The starting design was an antibody Fv, modelled against a resolvase/invertase-type recombinase catalytic domain-containing protein from Dactylosporangium. All the structures and binding outcomes described here were computed, and none was measured.

Target sequence: MDANLPPLRAVIYLRQMTHVAECAAHADRHGYDTVDTVHDPDGVLLQELLNRAMLGELDVIVTWDYAGLPHNTVPRVELVEQSR

Starting design: VH: QVQLLESGGKLVKPGGSLRLSCAASGFSFRSKAMIWIRQAPGKGLEWISYINKDSSTIIYADSLMGRFTISRDNAKNSLYLQMNSLRTEDTAVYYCARVLVTIKTRDETVDIVDHWGQGTLVTVSS VL: DIVMTQSPLSLPVTPGEPASISCRSSQSLLNSAGLNALEWYLQKPGQSPQLLIYLASNRDSGVPDRFSGSGSGTDFTLKISRVEAEDAGVYYCMQTFQKPHTFGGGTKVEIK

Co-folded model of the target and the binder:
């Protein structure tokens, strides 16, 4: 990312925190501004997260292996397990 | 690679002042909370100050009695500690450390502190 | 402030034998979502501390699997299944449940 452009704002979203450090490292490698890290074991916070994306509060969702998130909507979704 | 490099530690007399710097590289500094921790010679670790990413939350250990000021410059990827009215008990190696991630659950937070610098020695002696 | 108490203070170990270090907090570190806000660090002689375990039981990247963390609430344990010479140093637990973050007093592991 160009150093003069604001970084993409990322939210780390995980059902289980086993891989939170790997997701944070992924965001760092891509130069994202991680604005939130959400622990959602029951899946009940997902719609609120997507609503925040629609309100322009984030650009990227970073997660480990949860493929149930939309991939072609306003927030970009990145699966860290697959990028390995 | 993640690097944190502290500088500015030196010998100062009691009552003096000193400014420490911590240069960060290899990660998104502006998105991370940062901490200063110190370790007196032969002693354990003491948390001394915390600053969140936009400086809106700053917390000090009570033992500092208002003598230290933490600050950051996100454009320069730098963290600072201004130390005033130094005392002999402030003699320590000073480390900066990053908070890799803060996990929010409702109104609770859990921090993960994953990387420490090499430290800089401050000696306060007559 | 949350007080963290470690035991033992000193732990001499023969290489290849197991080691166990205890950390107790003055209040629960378990948050409402079931996460324990406890970390373990190793400070080798002449070095800065390095993270071993976060969230009580998760190994940081590159930490050998002979290190394991367990426990919940107020009682936590770090185990080394087979101590190696490079494991010598001072081990610290730290809570990140609230600020100020606070450390245990340290456990010095020495190789006999």
């Amino acid at each position: 990312m160009d150093a003069n452009l604001p970084p993409l704002r990322a939210v780390i979203y995980l059902r289980q925190m086993t891989h939170v450090a790997e997701c944070a490292a992924h965001a760092d490698r891509h130069g994202y501004d991680t604005v939130d890290t959400v622990h959602d074991p029951d899946g009940v916070l997902l719609q609120e997260l997507l609503n925040r994306a629609m309100l322009g509060e984030l650009d990227v969702i970073v997660t480990w292996d949860y493929a149930g998130l939309p991939h072609n909507t306003v927030p970009r979704v990145e699966l860290v397990e697959q990028s390995r | 690679q993640v690097q944190l490099l502290e500088s500015g530690g030196k010998l100062v007399k009691p009552g003096g002042s000193l400014r420490l710097s911590c240069a960060a590289s290899g990660f998104s500094f502006r998105s991370k909370a940062m901490i200063w921790i110190r370790q007196a010679p032969g002693k354990g670790l003491e948390w001394i100050s915390y600053i969140n990413k936009d400086s809106s939350t700053i917390i000090y250990a009570d033992s500092l009695m208002g003598r230290f000021t933490i600050s950051r410059d996100n454009a320069k990827n730098s963290l600072y500690l201004q130390m005033n009215s130094l005392r002999t008990e402030d003699t320590a190696v000073y480390y900066c450390a990053r908070v890799l991630v803060t996990i929010k659950t409702r109104d609770e937070t859990v921090d993960i502190v994953d990387h420490w610098g090499q430290g800089t020695l401050v000696t306060v002696s007559s | 402030d949350i007080v963290m108490t470690q035991s033992p203070l000193s732990l001499p170990v023969t290489p290849g034998e197991p080691a166990s270090i205890s950390c107790r907090s003055s209040q629960s570190l378990l948050n409402s979502a079931g996460l324990n806000a406890l970390e373990w660090y190793l400070q080798k002689p002449g070095q800065s501390p390095q993270l071993l375990i976060y969230l009580a039981s998760n190994r940081d990247s590159g930490v050998p699997d002979r290190f394991s963390g367990s426990g919940s609430g107020t009682d936590f344990t770090l185990k080394i299944s087979r101590v190696e010479a490079e494991d010598a140093g001072v081990y610290y637990c730290m809570q990140t449940f609230q600020k100020p973050h606070t450390f245990g007093g340290g456990t010095k592991v020495e190789i006999k």

Residues are numbered sequentially along each chain, not by an antibody scheme, and those of the binder are marked heavy or light.

Heavy Lys32 and Arg98 formed salt bridges with Asp28 on a target helix, while heavy Leu100 lay against Ala21 and Ala24 of the same helix. Further along CDR-H3, heavy Val101 touched target Val20 and Thr37, and the backbone of heavy Lys104 paired with that of Thr37, in a target strand. Heavy Ile103 and light Leu35 and Leu55 gathered around Met17, in a target loop.

## Step 1: heavy K32N and R98K, light A33Q

Both heavy changes replaced residues bridged to target Asp28, while light Ala33, in CDR-L1, had only grazed target His39. Against the target, this form was predicted to perform on a par with the starting design, which remained the current lead.

Heavy Lys98 kept its salt bridge, heavy Asn32 nearly lost contact, and light Gln33 rested against target His39. New contacts, including a hydrogen bond from heavy Ser31 to the backbone of target Tyr32, may have offset the lost charge pairing.

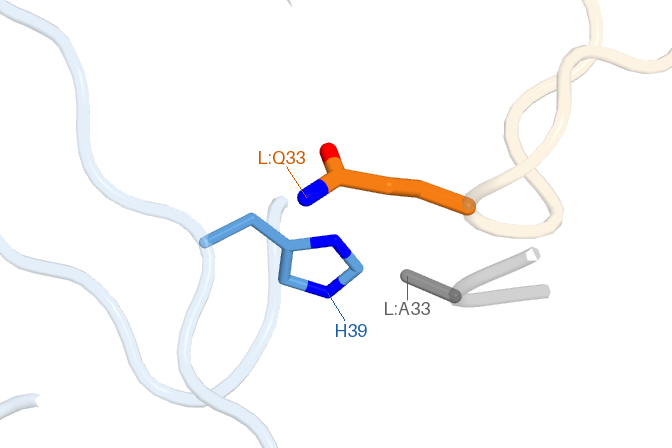
Light A33Q beside target His39, with the old side chain in gray, the new in orange and the target in blue. The close-ups each come from a single predicted structure, whose polar contacts are dashed; the discussion ignores those that don't recur across predictions.

## Step 2: light L55F

Light Leu55, in CDR-L2, had lain against target Met17. Next to the current lead, the L55F variant was predicted to bind about equally well, and it was not kept. The phenylalanine met the same methionine, whose flexible side chain probably accommodated either hydrophobic partner. A new salt bridge elsewhere, from heavy Arg106 to target Asp42, brought no evident benefit.

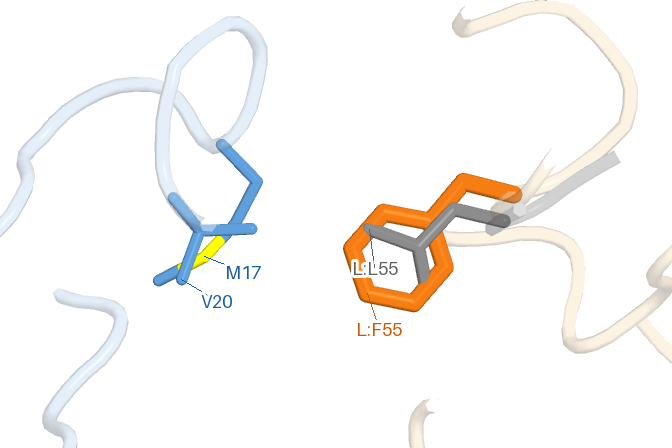
Light L55F with target Met17 and Val20.

## Step 3: heavy N52S

Heavy Asn52, in CDR-H2, had made no lasting contact with the target. When introduced into this binder, N52S had no appreciable effect on predicted binding and was set aside. Serine did not engage the target either, which likely explained the indifference.

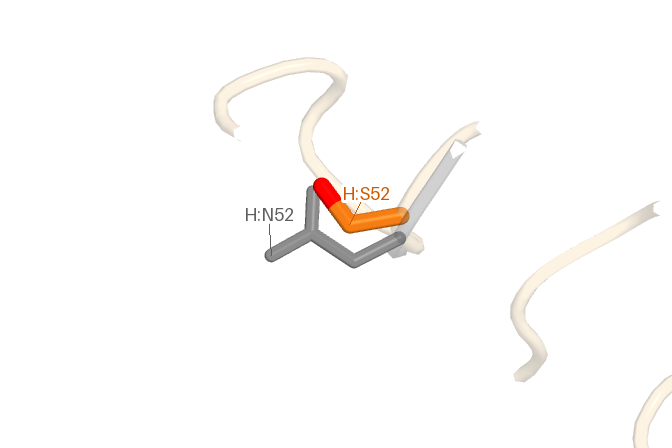
Heavy N52S, with no target residue near enough to draw.

## Step 4: heavy K104H

Heavy Lys104 had held target Thr37 backbone to backbone. The K104H form performed on a par with the current lead in the calculations and was not adopted. Histidine preserved that pairing, which uses no side-chain atoms, and added a hydrogen bond to target Asp36. The new bond may have done little more than replace bonds to water.

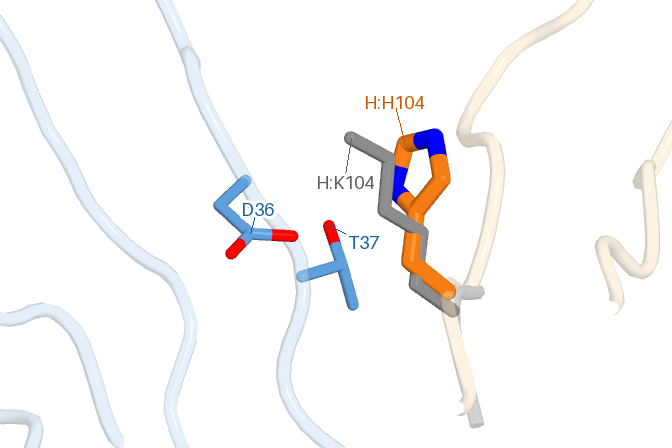
Heavy K104H with target Asp36 and Thr37.

## Step 5: heavy K53R and R98N, light L55F

Heavy Lys53, in CDR-H2, had skimmed the target loop from Asp33 to Val35. Heavy Arg98 had bridged to target Asp28, and light Leu55 had touched target Met17. The variant was expected to bind about as well as the current lead, which stayed in place.

Heavy Arg53 formed a salt bridge with target Asp33 and leaned on Val35, heavy Asn98 lost hold of the target, and light Phe55 stayed on the methionine. A gain at one aspartate may have cancelled a loss at the other, though this step could not separate them.

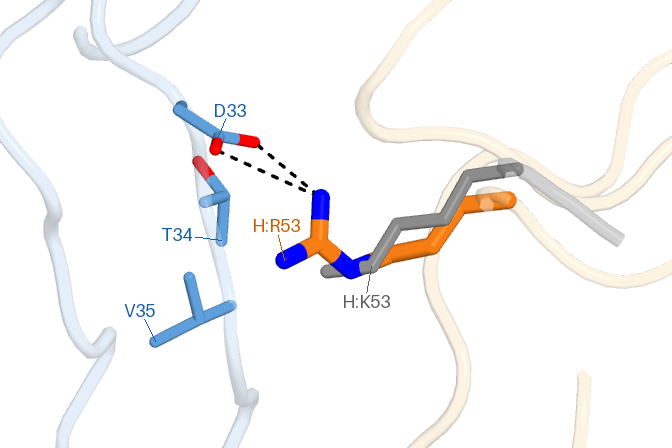
Heavy K53R with target Asp33, Thr34 and Val35.

## Step 6: heavy S28V

Heavy Ser28, in CDR-H1, had made only glancing contact with target Asp28, Tyr32 and Asp33. Introducing S28V improved predicted binding, and the variant became the current lead. Valine settled against target Asp28 and Gly31, where the helix gave way to a loop. Glycine leaves the backbone accessible, and a branched, nonpolar side chain probably covered that surface better than serine had.

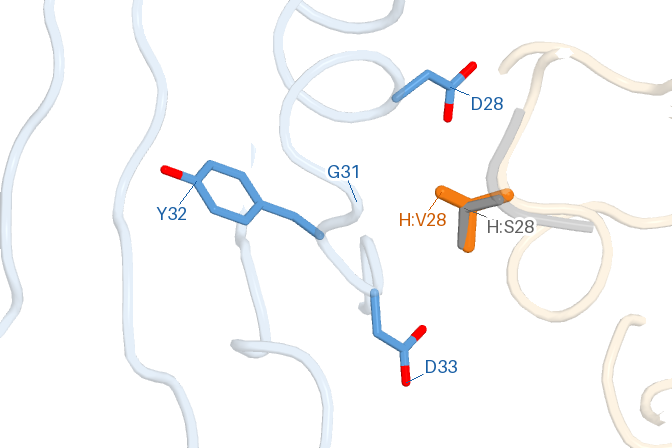
Heavy S28V with target Asp28, Gly31, Tyr32 and Asp33.

## Step 7: heavy K53R

In the current lead, heavy Lys53 had donated a hydrogen bond to the backbone of target Val35. Against the target, the K53R form was predicted to perform better, and the change was carried forward with heavy S28V.

Arginine exchanged that bond for a salt bridge with target Asp33 and packing against Val35. Its longer reach and flat guanidinium group plausibly let it serve both neighbours. The result supported the idea of a hidden gain in step 5, although the backgrounds differed.

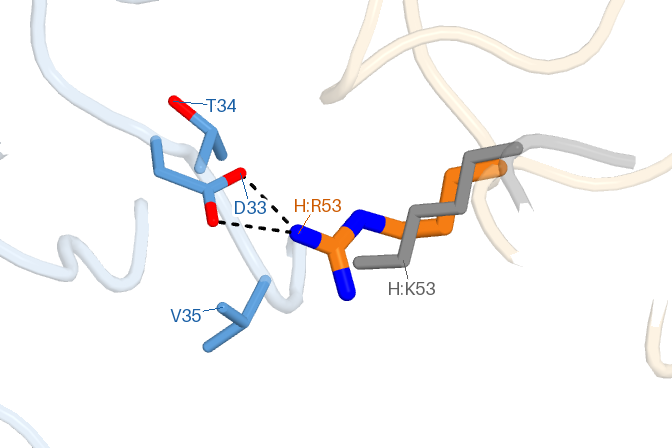
Heavy K53R beside target Asp33, Thr34 and Val35.

## Step 8: heavy E108D

Heavy Glu108, in CDR-H3, had no settled partner on the target. Next to the current lead, the E108D variant bound about equally well in the model and was dropped. Aspartate kept the charge and likewise stayed clear. Heavy Thr105 went from hydrogen bonding with target His39 to simply resting against it, apparently at little cost.

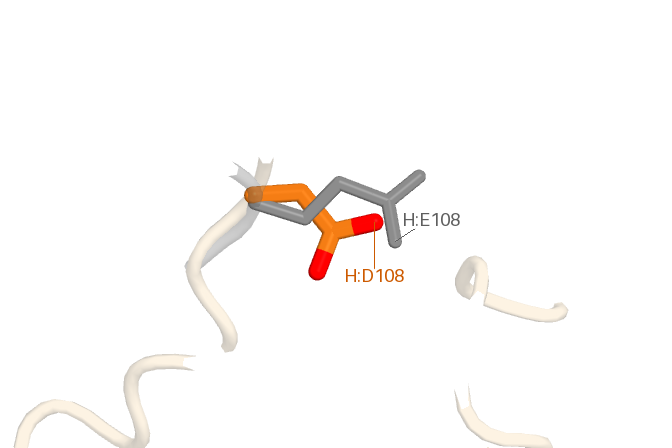
Heavy E108D, with no target residue within drawing range.

## Step 9: heavy K104G

The backbone of heavy Lys104 was by now paired with both target Thr37 and His39. When introduced into this binder, K104G impaired predicted binding and was rejected.

The pairing disappeared, leaving glycine scarcely in touch with target Thr37, and heavy Ile103 and Thr105 lost their packing and hydrogen bond, respectively, to target His39. Glycine can make the same backbone bonds as lysine, but its conformational freedom probably made the loop less inclined to lie along the strand.

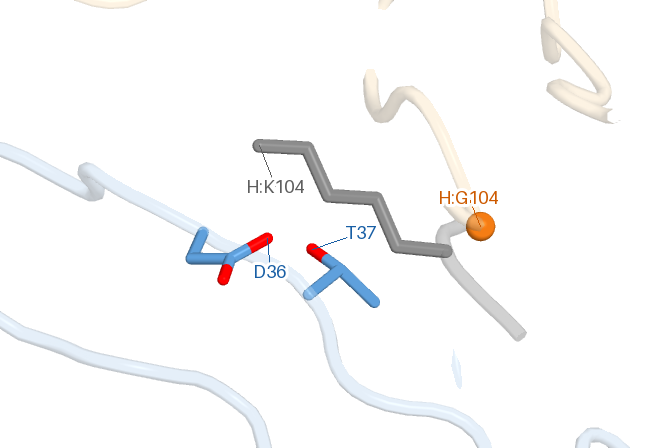
Heavy K104G with target Asp36 and Thr37.

## Step 10: heavy R53Y, T105L and R106L

Heavy Arg53 had engaged target Asp33 and Val35, heavy Thr105 had hydrogen bonded to target His39, and heavy Arg106 had brushed target Val44 and Leu45. This form was computed to perform far worse than the current lead and was discarded.

None of the new side chains found a stable contact. CDR-H1 also lost contacts with target Asp28 and Asp33, while the light chain gained others at target Thr18 and Glu22, suggesting a shifted fit. Trading charged and polar groups for largely hydrophobic bulk likely suited this surface poorly, but no single change could be blamed.

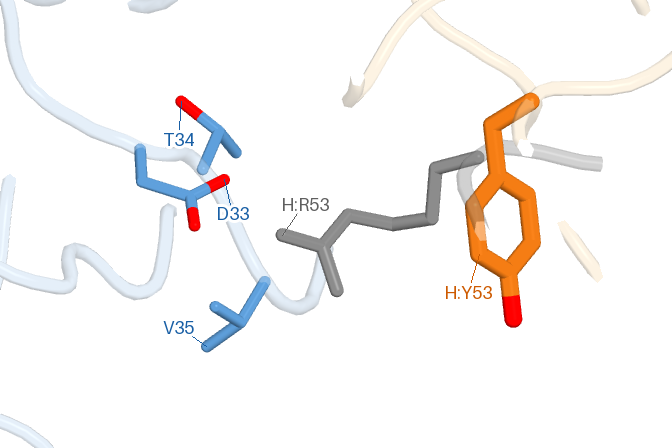
Heavy R53Y with target Asp33, Thr34 and Val35.

## Step 11: heavy I112V

Heavy Ile112, late in CDR-H3, had only just reached target Val20. The I112V variant was predicted to bind about as well as the current lead, which was retained. The shorter valine fell out of contact, suggesting that the original touch had contributed little.

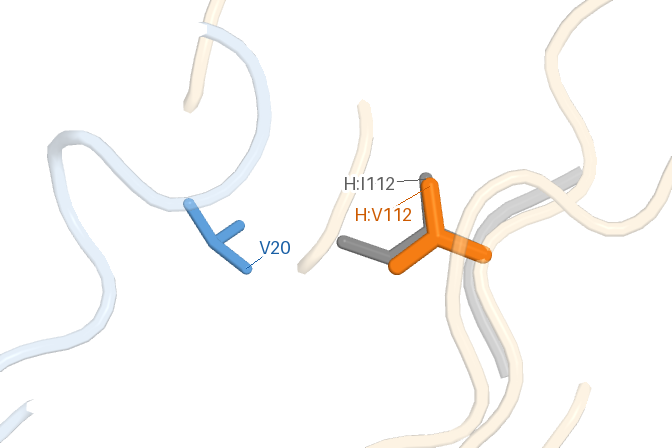
Heavy I112V with target Val20.

## Step 12: heavy T102S

Heavy Thr102, in CDR-H3, had lain at the fringe of target Thr37. Introducing T102S left predicted binding essentially unchanged, and it was not kept. Serine made the same faint contact, so the threonine methyl group appeared dispensable.

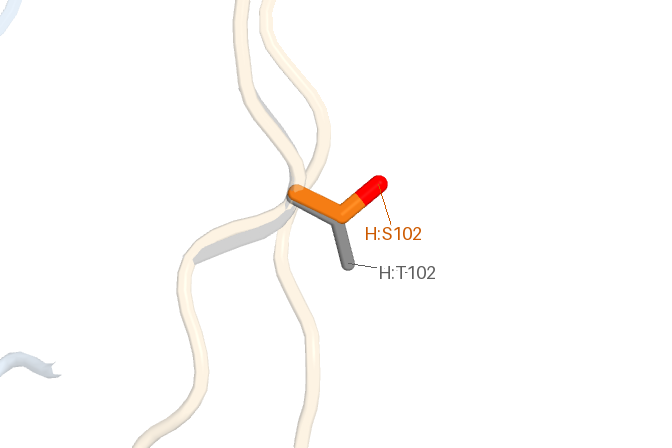
Heavy T102S, with no target residue close enough to show.

## Step 13: heavy S31T and I103N, light N58I

Heavy Ser31 had rested on target Asp33 and Thr34, and heavy Ile103 on target Met17 and His39. Light Asn58, in CDR-L2, had grazed target Met17 and Thr18. Against the target, this form was predicted to perform far worse than the current lead, and it went no further.

Light Ile58 drew closer to its target neighbours, and heavy Thr31 still met target Asp33. Heavy Asn103, however, made only marginal contacts, and heavy Lys104 lost its backbone pairing. A polar amide in place of isoleucine may have loosened CDR-H3 from the strand, although that change was never tested alone.

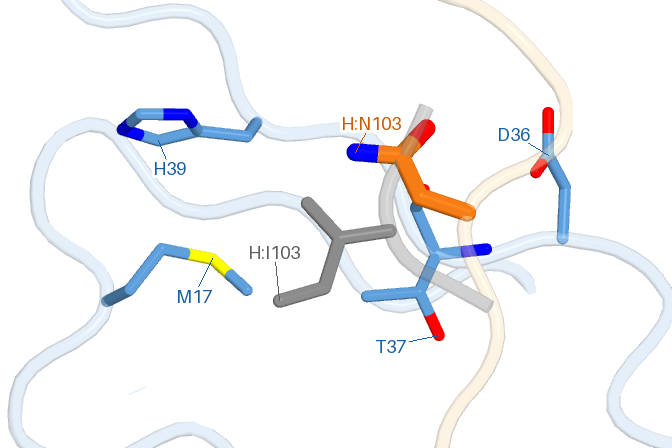
Heavy I103N with target Met17, Asp36, Thr37 and His39.

## Step 14: heavy R98Y

Heavy Arg98, at the base of CDR-H3, had formed a salt bridge with target Asp28. Next to the current lead, the R98Y variant was expected to bind worse, so arginine stayed.

Tyrosine found no steady partner, and the backbone hydrogen bond linking heavy Val28 to target Asp28 also went. Positive charge seemed to matter here: lysine had preserved the bridge in step 1, and its loss to asparagine in step 5 may have been masked by heavy K53R.

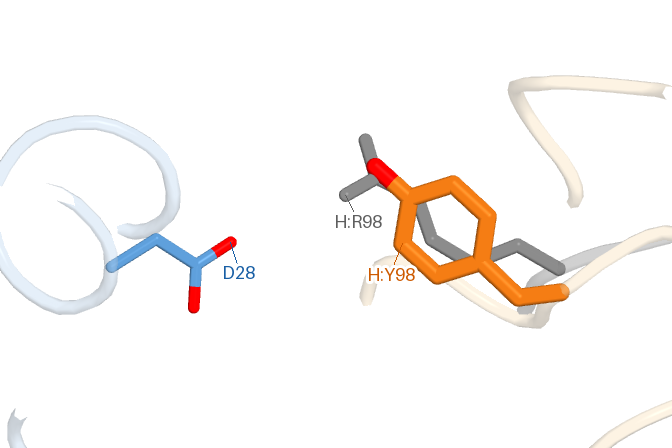
Heavy R98Y with target Asp28.

## Step 15: heavy K104R and I112V, light A33S

Heavy Lys104 had paired with the target backbone at Thr37 and His39. Heavy Ile112 had lightly touched target Val20, as light Ala33 had target His39 and Pro41. Introduced together, the changes improved predicted binding, and all were kept.

Heavy Arg104 retained the pairing and added a salt bridge to target Asp36. Light Ser33 fitted against target His39 and Pro41 and hydrogen bonded to the histidine, while heavy Thr105 lost a hydrogen bond to that residue. Heavy Val112 made no steady contact and had been neutral alone, so the gain probably came from the arginine, the serine or both.

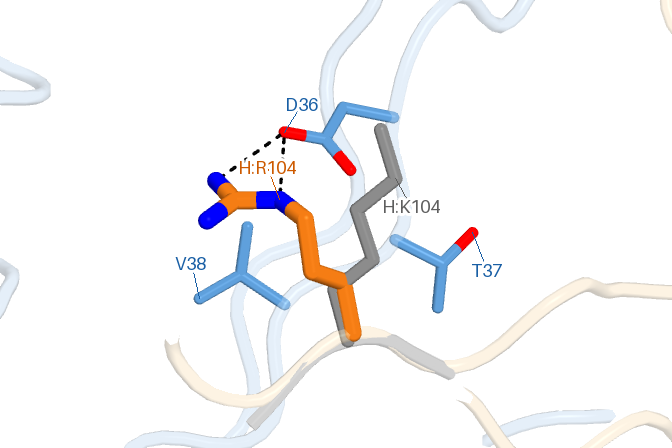
Heavy K104R with target Asp36, Thr37 and Val38.

## The final design and the target's preferences

The best design came from step 15 and carried heavy S28V, K53R, K104R and I112V with light A33S. It was predicted to bind far better than the starting design, and its interface was modelled with confidence.

Final design: VH: QVQLLESGGKLVKPGGSLRLSCAASGFVFRSKAMIWIRQAPGKGLEWISYINRDSSTIIYADSLMGRFTISRDNAKNSLYLQMNSLRTEDTAVYYCARVLVTIRTRDETVDVVDHWGQGTLVTVSS VL: DIVMTQSPLSLPVTPGEPASISCRSSQSLLNSSGLNALEWYLQKPGQSPQLLIYLASNRDSGVPDRFSGSGSGTDFTLKISRVEAEDAGVYYCMQTFQKPHTFGGGTKVEIK

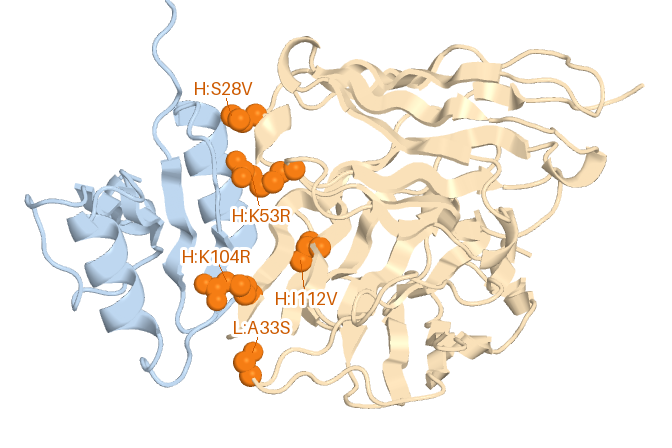
The whole final complex, with the target in pale blue, the binder in pale orange and the side chains that differ from the start as orange spheres.

The predictions favored positive side chains facing the target's aspartates: heavy Lys32 and Arg98 at Asp28, heavy Arg53 alongside Arg30 at Asp33, and possibly heavy Arg104 at Asp36. They also favored a compact nonpolar residue at heavy position 28. The hydrophobic contacts of heavy Leu100 and Val101 with the target helix were retained but never tested. Heavy Ile103 and light Leu35 and Leu55 remained around target Met17, and the small hydroxyl-bearing light Ser33 may have helped at target His39.

Conservative changes at heavy positions 52, 102, 108 and 112 offered no predicted gain. The predictions argued against glycine at heavy 104 and tyrosine at heavy 98 and, from combined changes only, against a polar residue at heavy 103 or hydrophobic replacements across heavy 53, 105 and 106. Overall, they favored a binder that matched the target's acidic side chains while keeping the CDR-H3 backbone paired with its strand.